Changing a minibinder against CbpM, one residue at a time

The target was the chaperone-modulator protein CbpM from Providencia.

Target sequence: MEQFAPLTIVDFCVHTGLIEDELYEIVGLGIVQPIEMNNQWLFDEQSIIIVKRAVRLYHELEIDWPGIAMAINLLDQNEILRRENEILRLQLGRFID

Starting binder sequence: SENINYGLMSPEEATRVLFERLRKGELSKVDLVASMFHVSKTLGLDTSAVRKIAHMSPEEFQELKDVLLAEYNAKGSVSPEEFVKVVEDFFNN

This is the structural model for those sequences.
Amino acid sequence: MEQFAPLTIVDFCVHTGLIEDELYEIVGLGIVQPIEMNNQWLFDEQSIIIVKRAVRLYHELEIDWPGIAMAINLLDQNEILRRENEILRLQLGRFID
Amino acid sequence: SENINYGLMSPEEATRVLFERLRKGELSKVDLVASMFHVSKTLGLDTSAVRKIAHMSPEEFQELKDVLLAEYNAKGSVSPEEFVKVVEDFFNN
């Protein structure tokens, strides 16, 4: 794992393209979870990955942040189901030559 | 993780959950920022106090929690409008 200094609110917004009000909203929607240390919010590398995906979807879908939160939840559930389906198919393949 | 998604709740539910966490000594700054932003936005109120919460010192944050808890203890429940007003009043002193 690469070393990564966690970002403050200001630096995270610059890095991800959010304005602070958007960050407060997407934290409240559960899209991203800050690390709270000494009453400061810090954002790790995983947070950058999550939020960049959310911002990309926001611009592509042109819907509000609550809609993006729903979309992310559904996409994540779809991926879980897809992976489970693939595992089950491989298990059935053991019985079929 | 055991995150609370205030943004998906009604203002009434978000406020109730917030005050439950406050009463249990479990309220984080994330909880307060998230709930205050959501409640203020949903009610069509100004959200500018949220930035002030996000940047509070630990001492200021503890003071705000004490004020909110005092309001809850005096009334037994706090409406979303009262919650917002208490926070806004804190910053106007």

All structures and binding effects here were predicted from modelled interfaces, not measured.

The first round tried K29R, which left predicted binding on par with the starting design. In the binder's second helix, Lys29 had rested against target Asn39 and hydrogen-bonded to that residue's backbone, while its own backbone bonded to target Glu36. Arginine kept all this and added a bond to Asn39, though binder Lys41 lost its packing against target Glu25. The starting design remained the parent, the best design so far and the base for the next change.

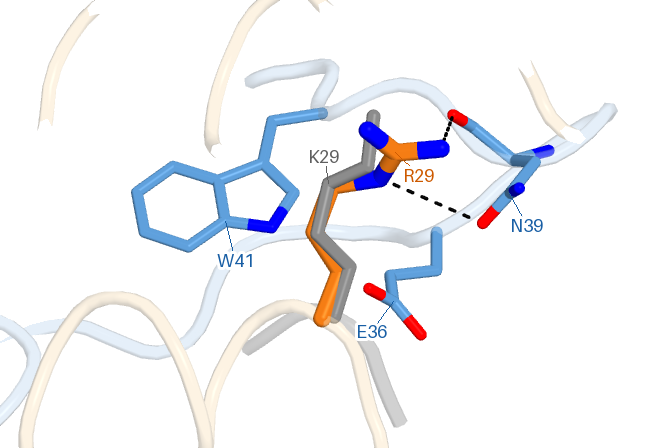
K29R beside target Glu36, Asn39 and Trp41, with the old side chain in gray, the new one in orange and target residues in blue. Here and below, any dashes link polar atoms that lie close in one sampled model; the text counts only contacts that most of the models share.

Predicted binding after S1P, in round two, was about the same. Neither serine nor proline at the binder's first position held a steady contact with the target. Elsewhere, binder Val30 stopped packing against target Glu36. The change was not kept.

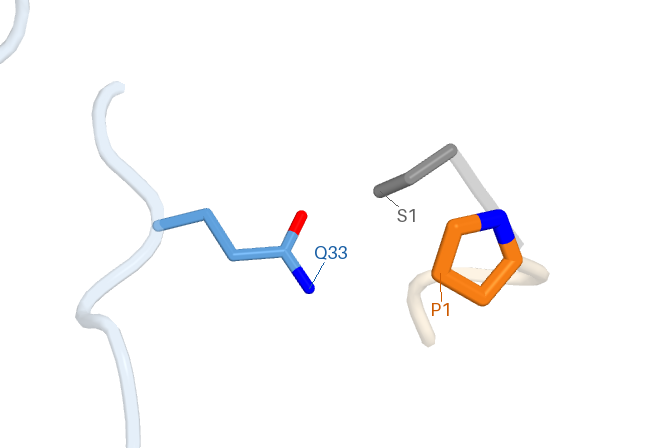
S1P, shown with target Gln33.

When the binder took on V30W in round three, its modelled engagement with the target was preserved. Val30, in the second helix, had touched target Pro34, Glu36 and Trp41, with a backbone hydrogen bond to Glu36. Tryptophan lost that bond and lay against target Val27 and Trp41. Its larger surface may have offset the losses, but without a gain, valine stayed.

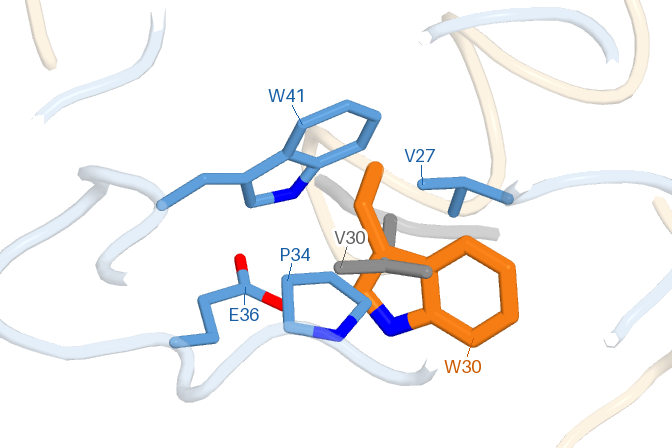
V30W among target Val27, Pro34, Glu36 and Trp41.

As for K29L in round four, predicted binding got better. Leucine gave up the hydrogen bond to the backbone of target Asn39 but still leaned on that residue and kept the backbone bond to target Glu36. Binder Arg51 also gained packing against target Glu20. Since arginine's extra bond had not helped, this position seemed to value nonpolar contact above a charged, hydrogen-bonding tip. The K29L design became the parent.

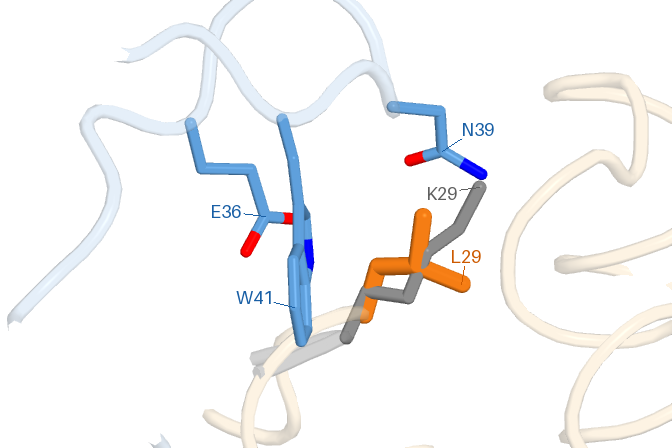
K29L beside target Glu36, Asn39 and Trp41.

Round five considered V50L, and predicted affinity fell far below the parent's. Val50, in the binder's third helix, had sat against target Tyr24. The variant could not be placed reliably on the target, so its contacts offered no explanation. Possibly the longer leucine crowded a close fit against the ring. Valine was retained.

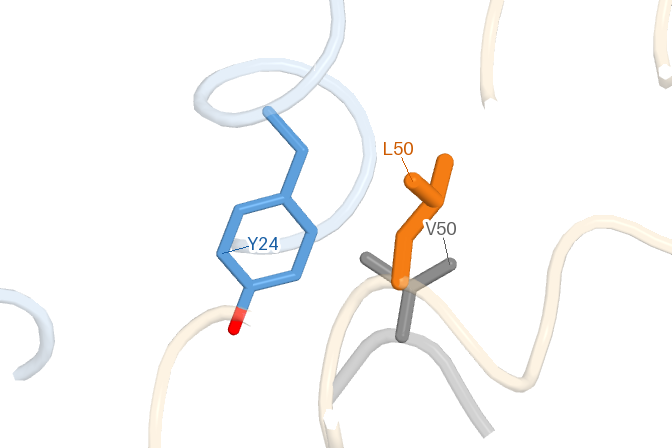
V50L next to target Tyr24.

In round six, modelling suggested that Y6Q greatly loosened binding, and the change was dropped. Binder Tyr6, in a loop, had made a backbone-to-backbone hydrogen bond with target Gly28, whereas the variant gave no dependable complex. Glutamine has the same backbone groups, so that bond alone did not explain the loss. The aromatic ring may have helped hold the loop in shape.

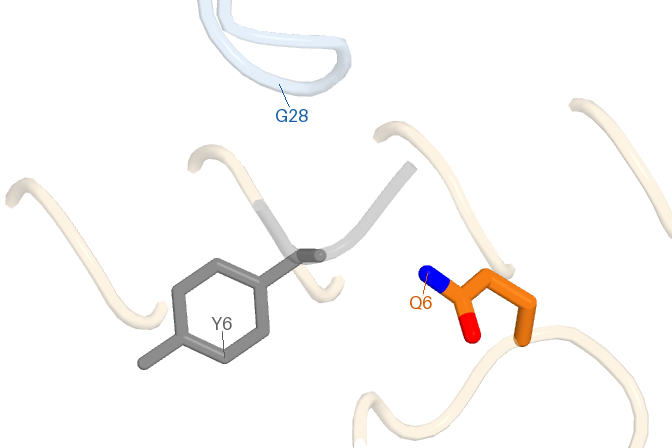
Y6Q near target Gly28, with the variant laid onto the parent's pose.

Round seven's variant, V33I, was predicted to bind far more loosely than the parent. Val33, in the binder's second helix, had nestled against target Tyr24 and Trp41, but with isoleucine the binding arrangement became uncertain. Isoleucine is only one methylene larger, which suggested little spare room beside those two rings. The parent kept valine.

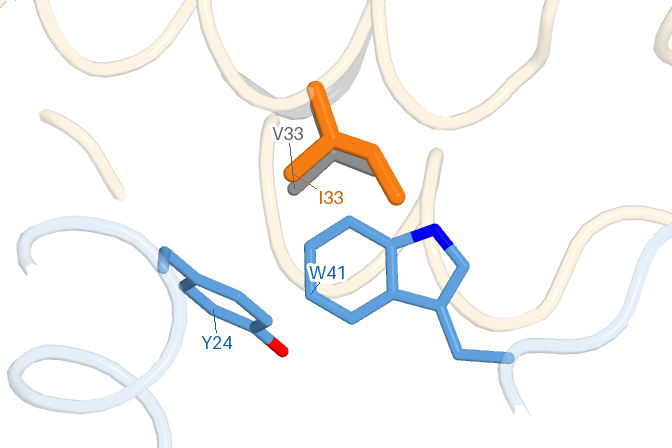
V33I with target Tyr24 and Trp41.

Computed binding after F37Y, in round eight, was essentially unchanged. Phe37, further along the binder's second helix, had lain across target Asp21, Tyr24 and Glu25. Tyrosine covered the same residues, and its hydroxyl added no hydrogen bond to the target. It was not carried forward.

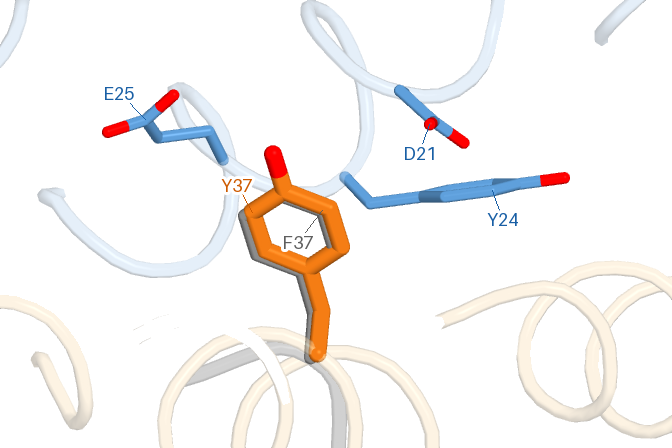
F37Y beside target Asp21, Tyr24 and Glu25.

With F37H in round nine, the binder was expected to engage the target about as well as before. Histidine retained phenylalanine's packing and added hydrogen bonds to the side chain and backbone of target Asp21. Polar groups must shed water to form such bonds, which may have cancelled the benefit. Phe37 stayed.

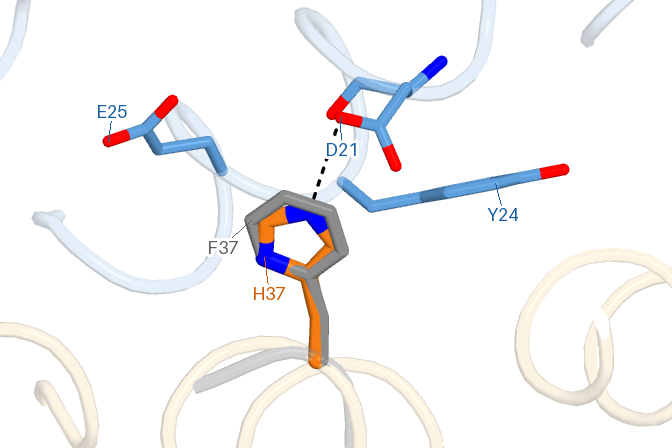
F37H beside target Asp21, Tyr24 and Glu25.

When it came to F37G in round ten, predicted binding got much worse, and no trustworthy complex emerged. Glycine left no side chain to cover target Asp21, Tyr24 and Glu25, and it also tends to destabilize helices. Either effect would fit the tolerance for all the rings tried here. The change was discarded.

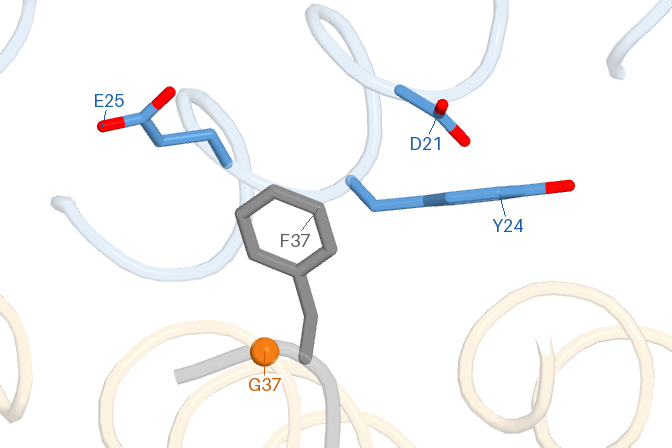
F37G beside target Asp21, Tyr24 and Glu25.

Round eleven turned to L8F, which raised predicted affinity relative to the parent. Leu8, in the binder's opening loop, had contacted only target Leu29. Phenylalanine held that contact and also reached target Pro66, Ala69 and Met70. The broad ring probably buried more of this nonpolar patch. L8F joined K29L in the new parent.

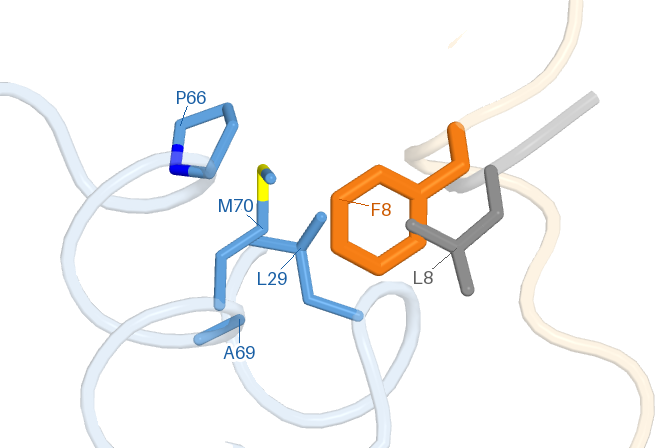
L8F among target Leu29, Pro66, Ala69 and Met70.

The modelled complex in round twelve suggested that N3P made little difference to binding. Asn3, in the same binder loop, had rested on target Gln33, and proline did likewise. Its stiffer backbone brought no evident advantage, so the parent stood.

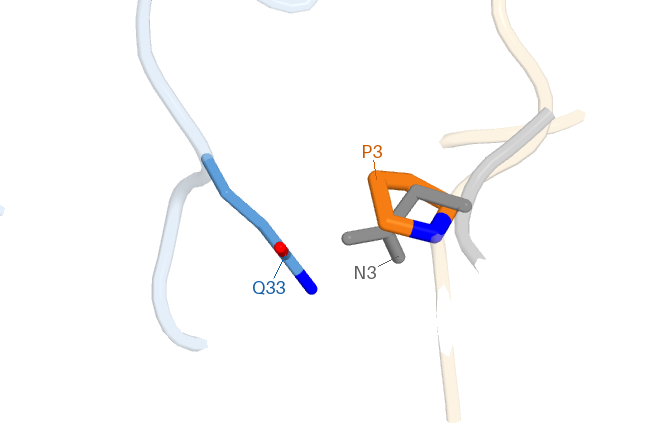
N3P next to target Gln33.

Round thirteen's variant, V30T, was predicted to bind more tightly than the parent. Threonine lost valine's contact with target Pro34 but kept the packing against target Trp41 and the backbone bond to target Glu36, and it added hydrogen bonds to both residues. Binder Ser28 also gained a bond to Glu36, while the backbone of binder Met56 lost one to target Asn39. Threonine resembles valine with a hydroxyl in place of a methyl, so it probably satisfied nearby polar groups without adding bulk. V30T was carried forward with K29L and L8F.

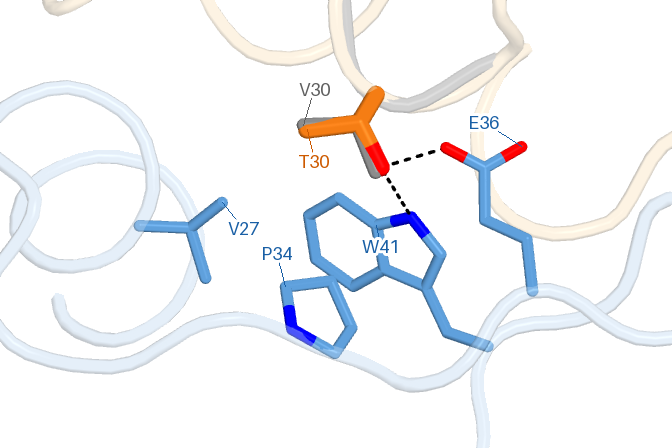
V30T among target Val27, Pro34, Glu36 and Trp41.

Predicted binding after N3T, in round fourteen, was much the same. In this parent, binder Asn3 only grazed target Gln33, and threonine's contact was equally faint. The change was set aside.

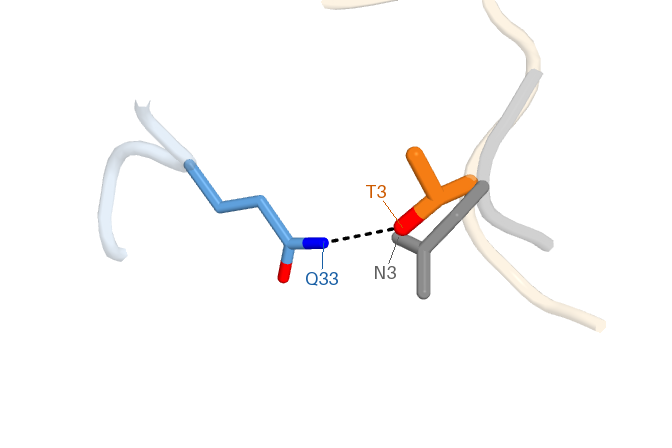
N3T next to target Gln33.

When the binder took on N3Q in round fifteen, its computed engagement held steady. The longer glutamine turned the glancing contact with target Gln33 into packing, but that contact apparently counted for little. Asn3 remained.

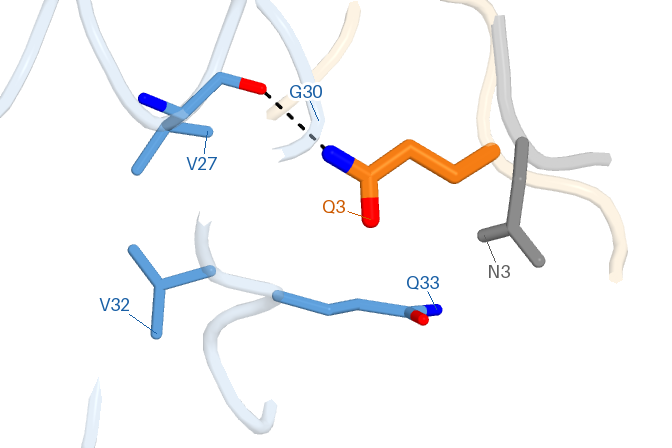
N3Q with target Val27, Gly30, Val32 and Gln33.

As for P58Y in round sixteen, predicted binding stayed about where it was. Pro58, in the binder's fourth helix, had pressed against target Asn39, and so did tyrosine. The backbones of binder Met56 and Ser57 gained hydrogen bonds to Asn39, and the contacts did not reveal why these brought no benefit. Proline was kept.

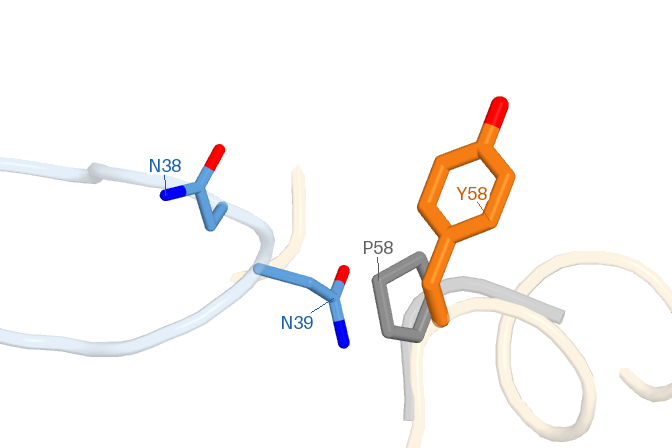
P58Y beside target Asn38 and Asn39.

The best design overall was L8F/K29L/V30T. Its interface was modelled with confidence, and it was predicted to bind far better than the starting design.

Final binder sequence: SENINYGFMSPEEATRVLFERLRKGELSLTDLVASMFHVSKTLGLDTSAVRKIAHMSPEEFQELKDVLLAEYNAKGSVSPEEFVKVVEDFFNN

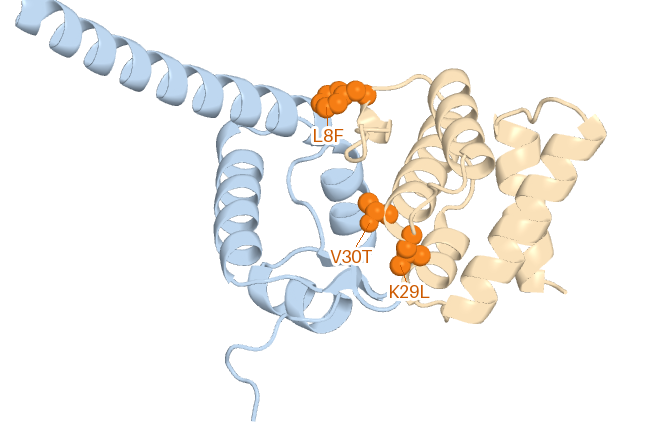
The whole final complex, with the target in pale blue, the binder in pale orange and the side chains that differ from the start as orange spheres.

Taken together, the predictions favored a binder that fitted closely around target Tyr24 and Trp41, with compact valines at binder positions 33 and 50 and a ring at 37, where phenylalanine, tyrosine and histidine served about equally. They favored phenylalanine at binder position 8 to span target Leu29, Pro66, Ala69 and Met70, nonpolar leucine at 29 against target Asn39, and small, hydroxyl-bearing threonine at 30 to bond with target Glu36 and Trp41. Backbone bonds from binder Tyr6 and Gly7 to target Gly28 were present in both the starting and final designs. So were salt bridges from binder Lys41 and Arg51 to target Glu25 and Glu20, respectively, though their worth went untested.

The predictions argued against enlarging binder Val33 or Val50, stripping the side chain from position 37, or replacing Tyr6 with glutamine. The changes tried at binder positions 1, 3 and 58 made little difference. Extra hydrogen bonds alone were a poor guide: they accompanied a predicted gain at position 30, where the side chain kept its shape, but not with arginine at 29, histidine at 37 or tyrosine at 58.